Reshaping a Nanobody Against a DUF1330 Protein

The binder covers a patch of loops, strand residues and part of a helix on a DUF1330 domain-containing protein from Gammaproteobacteria. All structures and outcomes here are computed predictions, not assay results.

Target: MEHQQPAYFIFDTQIIDIERLQPYLSQVKETYEAFGGKMLVQGGALEVFEGQAPQGNIVILQFDSMQAAQGWYASDAYQAIVRYRHSCSQANGWLVQGLTAISA

Starting nanobody: EVQLVESGGGVVQPGRSLRLSCAASGFTIKHHQMHWVRQAPGKGLEWIGNINVFGGLLYNPSLKSLVTISRDDSTNTLYLQMNSLRAEDTAIYYCARAIGRDLKGAYWGKGTLVTVSS

Folding the sequences together gives this model.
Amino acid sequence: MEHQQPAYFIFDTQIIDIERLQPYLSQVKETYEAFGGKMLVQGGALEVFEGQAPQGNIVILQFDSMQAAQGWYASDAYQAIVRYRHSCSQANGWLVQGLTAISA
Amino acid sequence: EVQLVESGGGVVQPGRSLRLSCAASGFTIKHHQMHWVRQAPGKGLEWIGNINVFGGLLYNPSLKSLVTISRDDSTNTLYLQMNSLRAEDTAIYYCARAIGRDLKGAYWGKGTLVTVSS
């Protein structure tokens, strides 16, 4: 019945002041986990095979649906901390619908 | 105050390896994105690579096979390992703290000279 296409929040982030970002970093996991979110990538090693590297660090969060991801971003819990990220980093963020996952 | 002091430069023979150090003071190195940059005689700056706040590495593709960046958080020190050095690697090597590889607003060290000569 319900559609099971995952969704991915993808951020390209340059961190200006990680010390001021700590309130965000220490709290953000609980906010996305409440919506079933999972951190897949957080500033991992990156190799350029074609074109230009991203501006900053790549962060990827996976959600079970577009609705779950949108719900997380709009949630009171996330919105209460996002100002730390906006003041302490420069980022582009995208929400992308994935293909249907195949259960093991 | 933010200070970066590079060391480990000198005259080396071609084919040898060299490890440069960058001692940081006035800030905690693991909290910032750190870069290595070099400037050969008569040339512009060449970005070598960076280590981000999560420990992720990114290298200049043309230098990727020749260099390794690492960080020792307990000594607040950044390292550049260089292998199979050639005459074209002769340069002043700088470490820098900056949010991106365009190095705008960077804090720079004074540099350490590496001369590769037979």
């Amino acid at each position: 019945m319900e559609h099971q296409q995952p969704a991915y929040f993808i951020f390209d982030t340059q961190i200006i002041d990680i010390e001021r970002l700590q309130p965000y970093l220490s709290q953000v996991k609980e906010t996305y986990e409440a919506f079933g979110g999972k951190m897949l990538v957080q500033g991992g090693a990156l190799e350029v095979f074609e074109g230009q590297a991203p501006q900053g660090n790549i962060v990827i969060l996976q959600f079970d649906s577009m609705q779950a991801a949108q719900g997380w971003y709009a949630s009171d819990a996330y919105q209460a901390i996002v100002r730390y990220r906006h003041s302490c980093s420069q980022a582009n963020g995208w929400l992308v619908q994935g293909l249907t996952a195949i259960s093991a | 105050e933010v200070q970066l002091v590079e060391s480990g430069g000198g005259v080396v023979q071609p084919g040898r390896s060299l490890r440069l150090s960058c001692a940081a003071s006035g800030f905690t190195i693991k909290h910032h994105q750190m870069h290595w940059v070099r400037q050969a005689p008569g040339k512009g700056l060449e970005w070598i690579g960076n280590i981000n706040v999560f420990g992720g590495l990114l290298y200049n593709p043309s230098l990727k096979s020749l260099v390794t960046i690492s960080r020792d958080d307990s000594t607040n020190t950044l390292y550049l390992q260089m292998n199979s050095l050639r005459a074209e690697d002769t340069a002043i090597y700088y470490c820098a703290r900056a949010i991106g590889r365009d190095l705008k607003g960077a804090y720079w060290g004074k540099g350490t000279l590496v001369t590769v000569s037979s």

Numbering runs sequentially along each chain, without an antibody scheme. Replaced residues belong to the binder, and their contact partners to the target. Each candidate is compared with the working design, the best so far, and its replacements are discarded unless stated otherwise.

Binder His31 touches target Ile18 and Glu19, Gln33 grazes Asn57, and Leu57 pairs backbones with Leu46. Do histidine 31 to leucine, glutamine 33 to tyrosine and leucine 57 to isoleucine weaken or strengthen the grip?

Result: They weaken the predicted grip. Tyr33 hydrogen-bonds to target Thr13, Ile15 and Asn57, while binder Asn52 loses its Asn57 bond. The contacts offer no clear explanation.

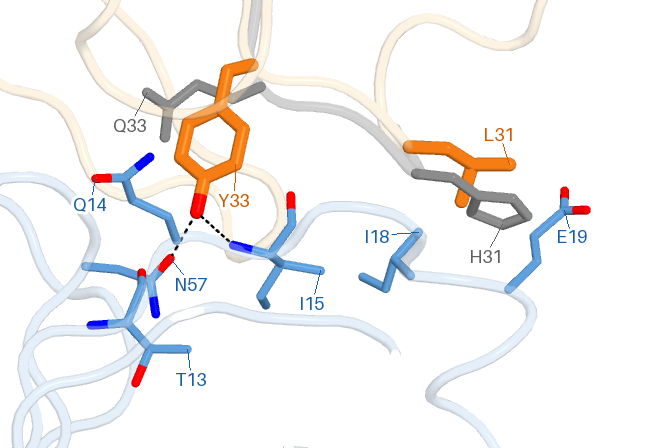
Glutamine 33 to tyrosine and histidine 31 to leucine (old gray, new orange) near target Thr13, Ile15 and Ile18 (blue). Throughout, dashed lines are the polar contacts of just the one model drawn; the description keeps to bonds found in a majority of the models.

Binder Leu58 rests against target Leu46 and Ala53, and Ile99 against Ile16. How do leucine 58 to methionine and isoleucine 99 to proline change binding?

Result: They boost predicted binding, and both enter the working design. Met58 additionally reaches Val48 and Pro54, and Pro99 adds Gln14. Flexible methionine may fit this nonpolar patch better, while proline may steady the binder's CDR3 loop.

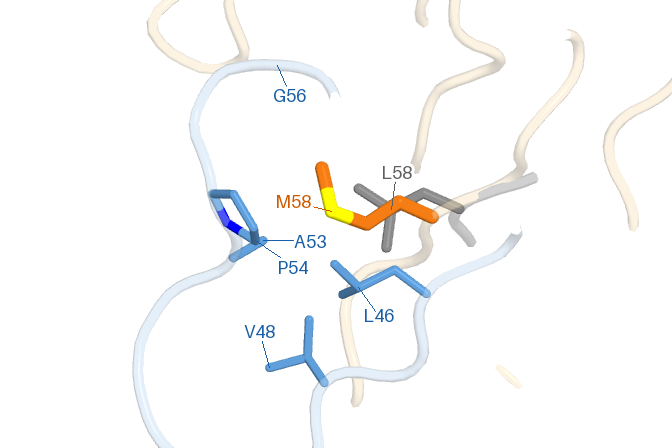
Leucine 58 to methionine beside target Leu46, Val48, Ala53 and Pro54.

Binder Phe54 nestles among target Ile15, Ile18, Gln42, Gly43 and Asn57, Pro99 meets Gln14 and Ile16, and Asp102 bonds to Gln55. With phenylalanine 54 to leucine, proline 99 to isoleucine and aspartate 102 to asparagine, does the binder hold differently?

Result: Yes, its predicted hold falls sharply, and it cannot be placed reliably. Losing the aromatic ring is one possible cause.

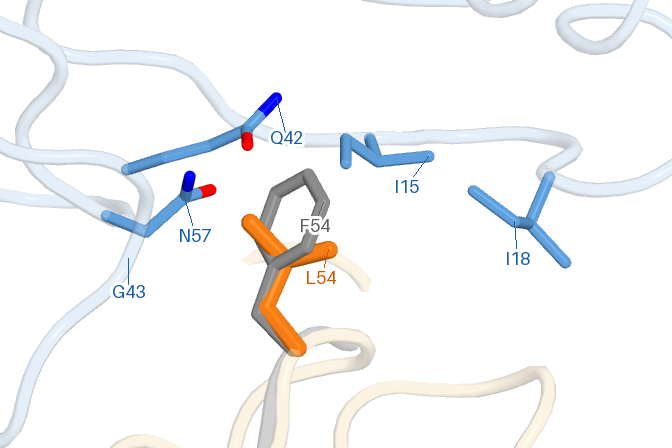
Phenylalanine 54 to leucine near target Ile15, Ile18 and Gln42.

Binder Leu57, in CDR2, pairs backbones with target Leu46. Does leucine 57 to tryptophan disrupt association?

Result: No, predicted association is promoted, and the replacement is kept. Trp57 preserves the backbone bond and lies against Ala45, so its broad ring probably adds nonpolar contact that leucine cannot reach.

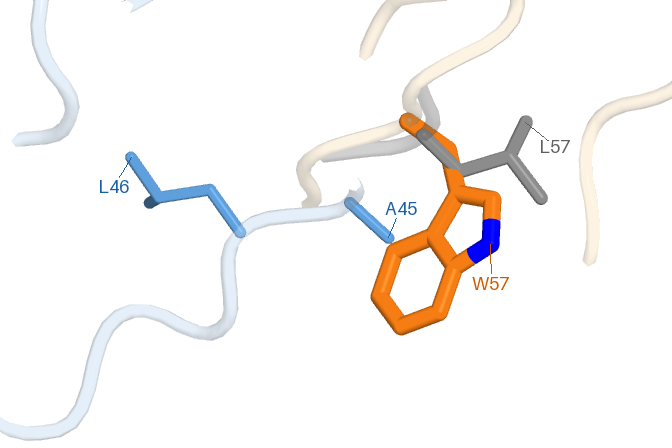
Leucine 57 to tryptophan beside target Ala45 and Leu46.

Binder Tyr59 only brushes target Leu46 and Val48. Does tyrosine 59 to phenylalanine weaken or strengthen the grip?

Result: Neither, the predicted grip is essentially unchanged, so tyrosine stays. Phenylalanine is equally peripheral, suggesting the hydroxyl contributes little.

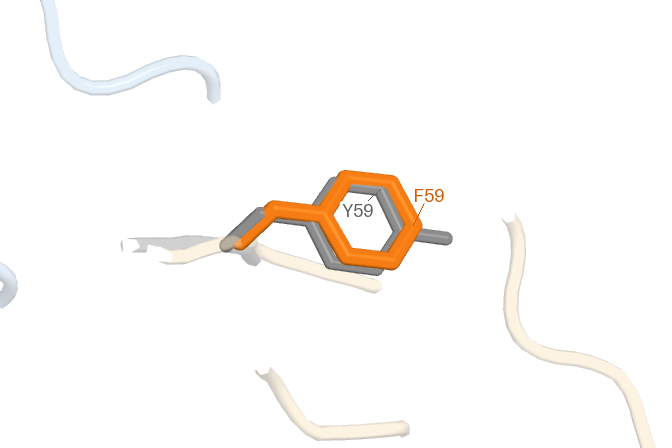
Tyrosine 59 to phenylalanine, with no target residue close enough to draw.

Binder His31 touches and hydrogen-bonds to target Ile18 and Glu19, while Pro99 meets Gln14. How do histidine 31 to asparagine and proline 99 to tyrosine change binding?

Result: They erode predicted binding. Asn31 lacks the Ile18 backbone bond, Tyr99 shifts to Ile16, and binder His32 releases Ile16 and Asp17. Either replacement might unsettle CDR1.

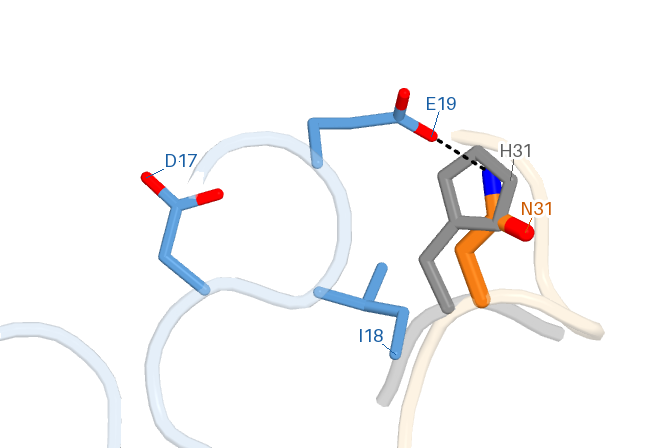
Histidine 31 to asparagine near target Asp17, Ile18 and Glu19.

Binder Asp102 touches target Gln55 and bonds to it through its backbone. With aspartate 102 to tyrosine, does the binder hold differently?

Result: Yes, it is predicted to lose much of its hold. Tyr102 still touches Gln55, but both it and binder Arg101 lose a hydrogen bond there. The bulky ring probably distorts the loop's fit.

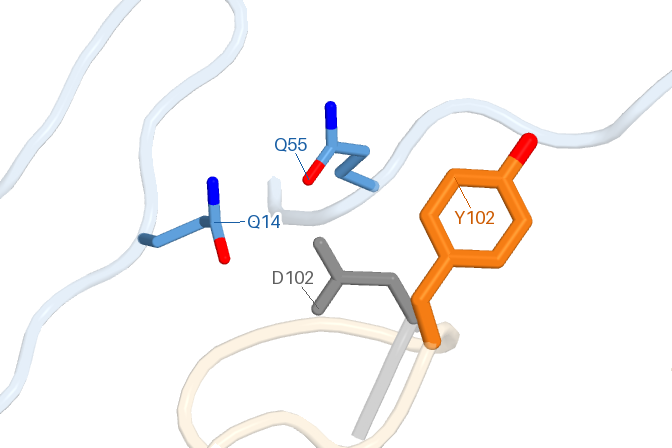
Aspartate 102 to tyrosine beside target Gln14 and Gln55.

Binder Gly56 pairs backbones with target Gly43, and Asp102 bonds to Gln55. Do glycine 56 to serine and aspartate 102 to arginine disrupt association?

Result: Yes, predicted association is severely disrupted. Ser56 bonds to Gly43 and Ala45, but the backbone pairing disappears, as do three bonds to target Gln55. Both sites may be short of room.

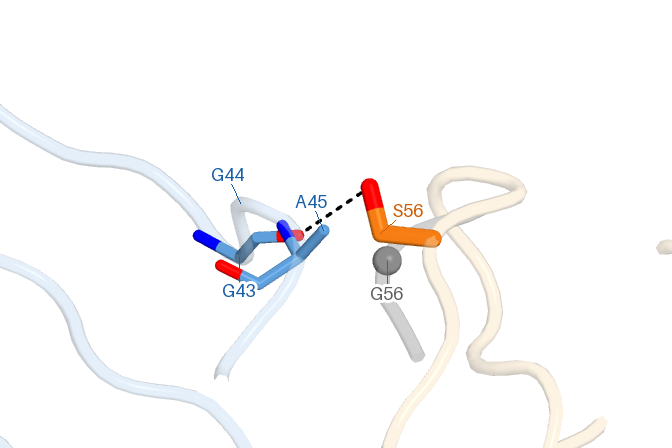
Glycine 56 to serine against target Gly43, Gly44 and Ala45.

Binder Arg101 hydrogen-bonds to the backbone of target Ala53, Pro54 and Gln55. Does arginine 101 to tyrosine weaken or strengthen the grip?

Result: It greatly weakens the predicted grip. Tyr101 leans on Pro54 and Gln55 without those bonds. Arginine's several hydrogen-bond donors likely suit this loop's carbonyl oxygens.

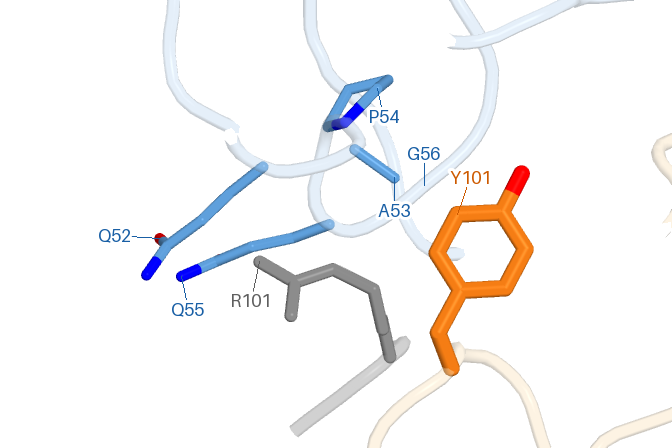
Arginine 101 to tyrosine near target Ala53, Pro54 and Gln55.

Binder Gln33 bonds to target Gln55, Trp57 covers Ala45, and Pro99 meets Gln14. How do glutamine 33 to threonine, tryptophan 57 to leucine and proline 99 to asparagine change binding?

Result: They erode predicted binding heavily. All three contacts fade or vanish, and binder His31 and His32 lose bonds to the target backbone, so the damage may be cumulative.

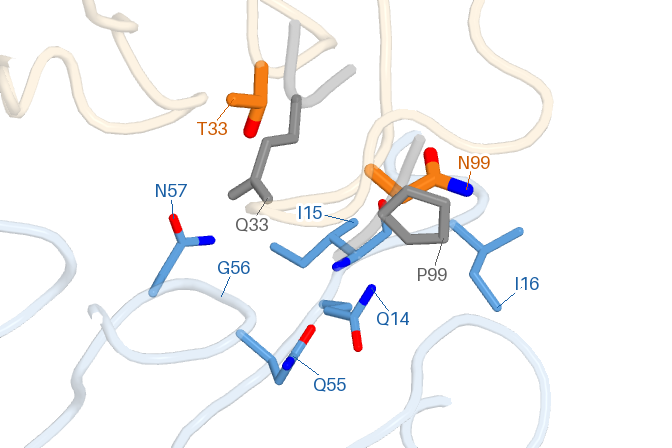
Proline 99 to asparagine and glutamine 33 to threonine near target Gln14 and Gln55.

Binder Gln33 and Pro99 engage target Gln55 and Gln14 respectively, while binder Asn50 has no consistent partner. With glutamine 33 to leucine, asparagine 50 to tyrosine and proline 99 to tyrosine, does the binder hold differently?

Result: Yes, the modelled hold is far weaker. Leu33 finds no lasting contact, Tyr50 skims Gly56, and Tyr99 meets Ile16. Binder His31 and His32 again lose bonds, perhaps through crowding.

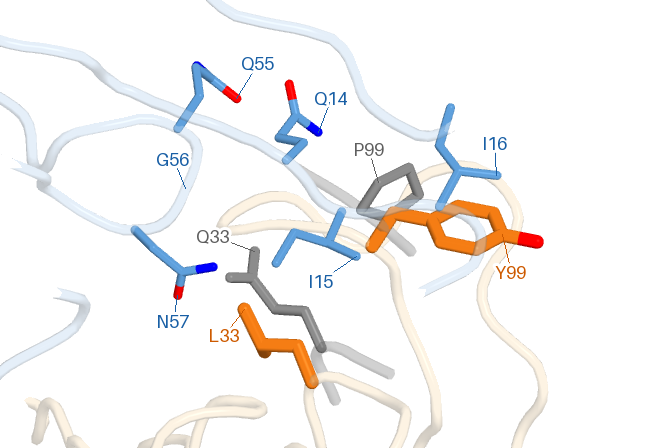
Proline 99 to tyrosine and glutamine 33 to leucine near target Ile16 and Gln55.

Binder His31 and Gly56 pair backbones with target Ile18 and Gly43 respectively. Do histidine 31 to tyrosine and glycine 56 to tyrosine disrupt association?

Result: Yes, predicted association suffers badly, and no dependable arrangement emerges. A ring may not fit in glycine's place, though either replacement could be responsible.

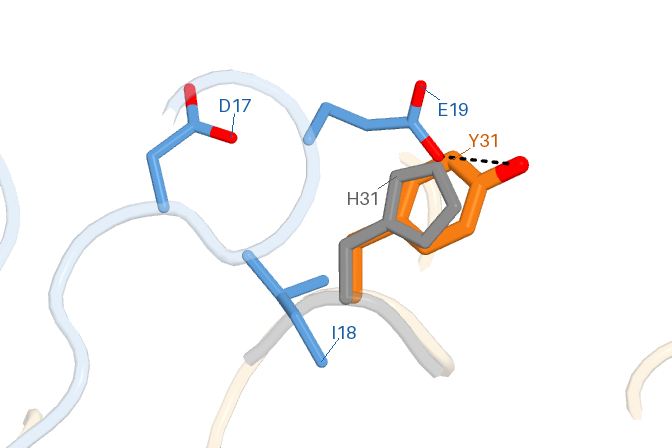
Histidine 31 to tyrosine beside target Asp17, Ile18 and Glu19.

Binder Gln33 and Asp102 bond to target Gln55, and Phe54 sits by Ile15 and Ile18. Do glutamine 33 to glycine, phenylalanine 54 to tyrosine and aspartate 102 to asparagine weaken or strengthen the grip?

Result: They strengthen the predicted grip, and all three are kept. Gly33 gives up its bond, Tyr54 retains the ring's contacts, and Asn102 adds a Gln55 bond while binder Arg101 loses one. Asparagine's amide may help, but its effect is not isolated.

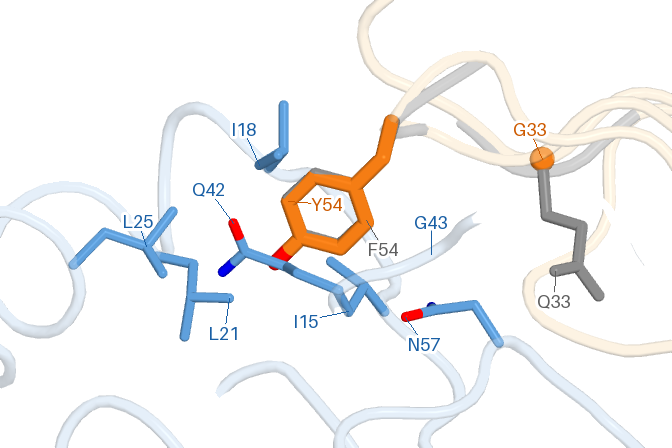
Phenylalanine 54 to tyrosine and glutamine 33 to glycine near target Ile15, Ile18 and Asn57.

Binder Tyr54 contacts target Ile15, Ile18 and Gln42, and Gly56 pairs with Gly43. How do tyrosine 54 to serine and glycine 56 to valine change binding?

Result: They erode predicted binding drastically, leaving the binder's position uncertain. Serine may leave a gap, and branched valine may obstruct backbone pairing.

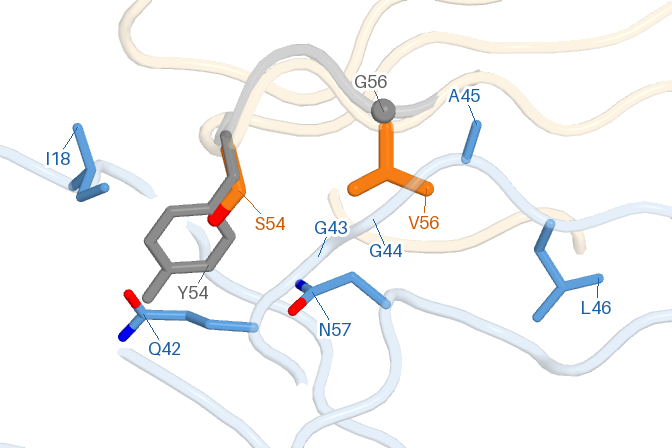
Tyrosine 54 to serine and glycine 56 to valine, laid onto the earlier pose, near target Ile18 and Gly43.

Binder Gly33 has no regular partner, Tyr54 adjoins target Ile15 and Ile18, and Met58 spans Leu46, Ala53 and Pro54. With glycine 33 to glutamine, tyrosine 54 to phenylalanine and methionine 58 to leucine, does the binder hold differently?

Result: Yes, its expected hold drops steeply. Leu58 misses Pro54, binder Trp47 leaves Ala53, and binder Asn102 loses its added bond. Leucine's shorter reach may contribute.

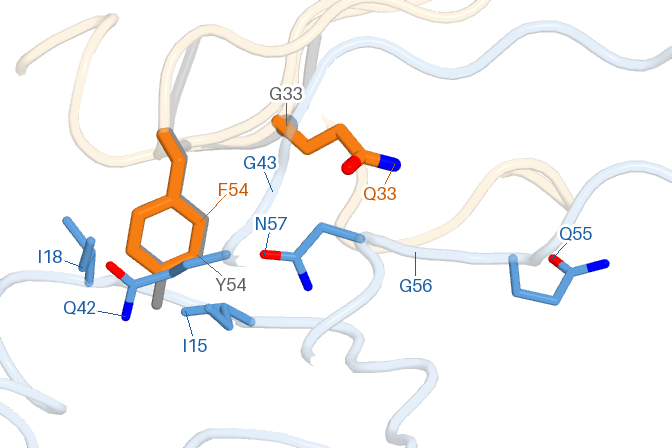
Tyrosine 54 to phenylalanine and glycine 33 to glutamine near target Ile15, Ile18 and Gln55.

Binder Pro99 rests against target Gln14 and Ile16. Does proline 99 to tyrosine alone disrupt association?

Result: Yes, predicted association is strongly disrupted. Tyr99 keeps only Ile16, and binder Asn102 loses a Gln55 bond, consistent with proline shaping CDR3.

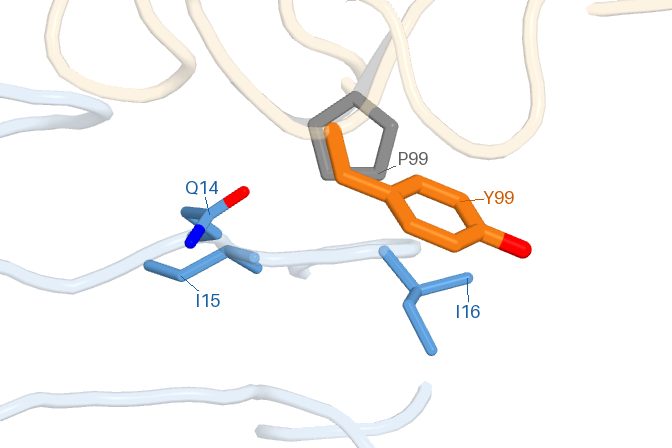
Proline 99 to tyrosine beside target Gln14, Ile15 and Ile16.

Binder Asn52 bonds to target Gly43, Tyr54 touches Ile15 and Ile18, and Arg101 bonds along Ala53 to Gln55. Do asparagine 52 to isoleucine, tyrosine 54 to tryptophan and arginine 101 to asparagine weaken or strengthen the grip?

Result: They weaken the predicted grip severely, with no trustworthy placement. Lost hydrogen bonds or an oversized ring could explain it.

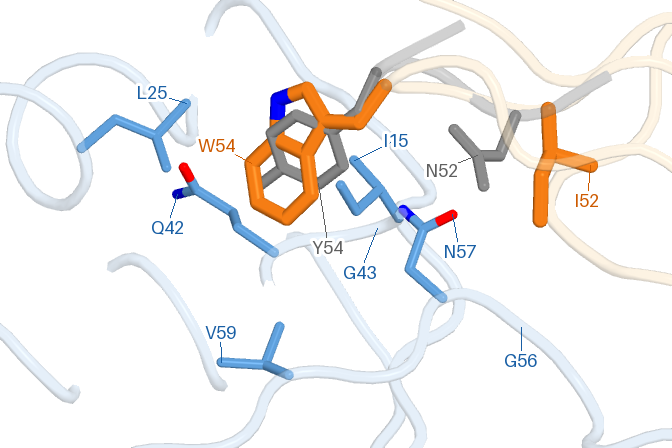
Tyrosine 54 to tryptophan and asparagine 52 to isoleucine near target Ile15, Gly43 and Asn57.

Binder Tyr54 adjoins target Ile15 and Ile18, Trp57 covers Ala45, and Met58 spans Leu46, Ala53 and Pro54. How do tyrosine 54 to phenylalanine, tryptophan 57 to leucine and methionine 58 to histidine change binding?

Result: They erode predicted binding greatly. Phe54 retains the ring's contacts, but Leu57 misses Ala45 and His58 reaches only Leu46. Reduced nonpolar coverage is a likely cause.

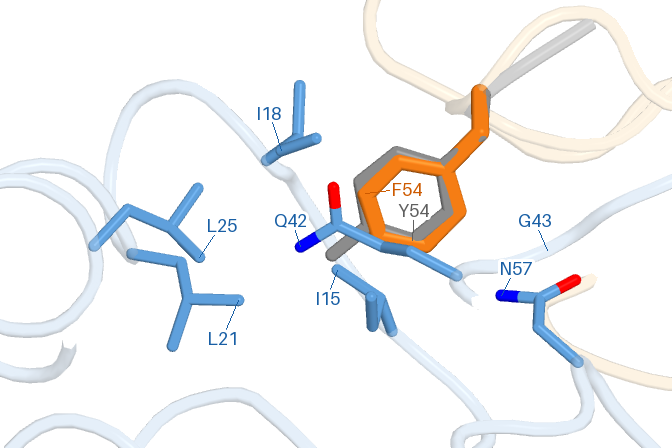
Tyrosine 54 to phenylalanine among target Ile15, Ile18, Gln42 and Asn57.

The best design overall carries glutamine 33 to glycine, phenylalanine 54 to tyrosine, leucine 57 to tryptophan, leucine 58 to methionine, isoleucine 99 to proline and aspartate 102 to asparagine. It is predicted to bind far better than the start, with moderate confidence in its interface.

Final nanobody: EVQLVESGGGVVQPGRSLRLSCAASGFTIKHHGMHWVRQAPGKGLEWIGNINVYGGWMYNPSLKSLVTISRDDSTNTLYLQMNSLRAEDTAIYYCARAPGRNLKGAYWGKGTLVTVSS

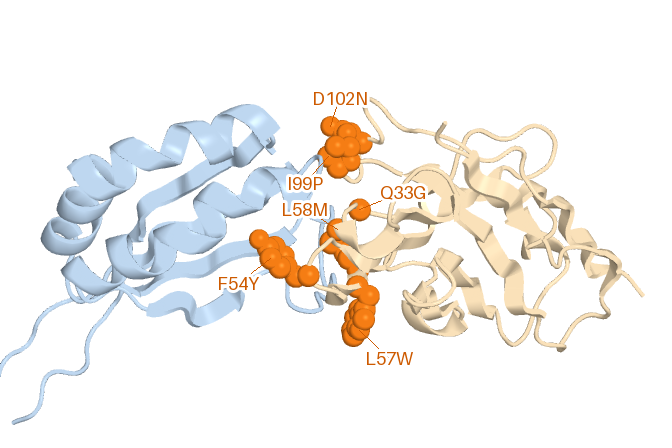
The final complex, with target pale blue, binder pale orange and changed side chains as orange spheres.

The predictions favor a binder that hydrogen-bonds to the target's backbone and covers the nonpolar surface beside it. In CDR2, that means Gly56 against target Gly43, broad Trp57 over Ala45, flexible Met58 across Leu46, Ala53 and Pro54, and an aromatic ring such as Tyr54 by Ile15 and Ile18. In CDR3, they favor compact Pro99, the donors of Arg101 along target Ala53 to Gln55, and a small polar residue at 102. In CDR1, His31 and His32 supply bonds to target Ile18 and Ile16.

They argue most directly against tyrosine at binder positions 99, 101 and 102. Adding a side chain at 56 or removing the ring at 54 also looks unfavorable, although that evidence comes only from combined replacements.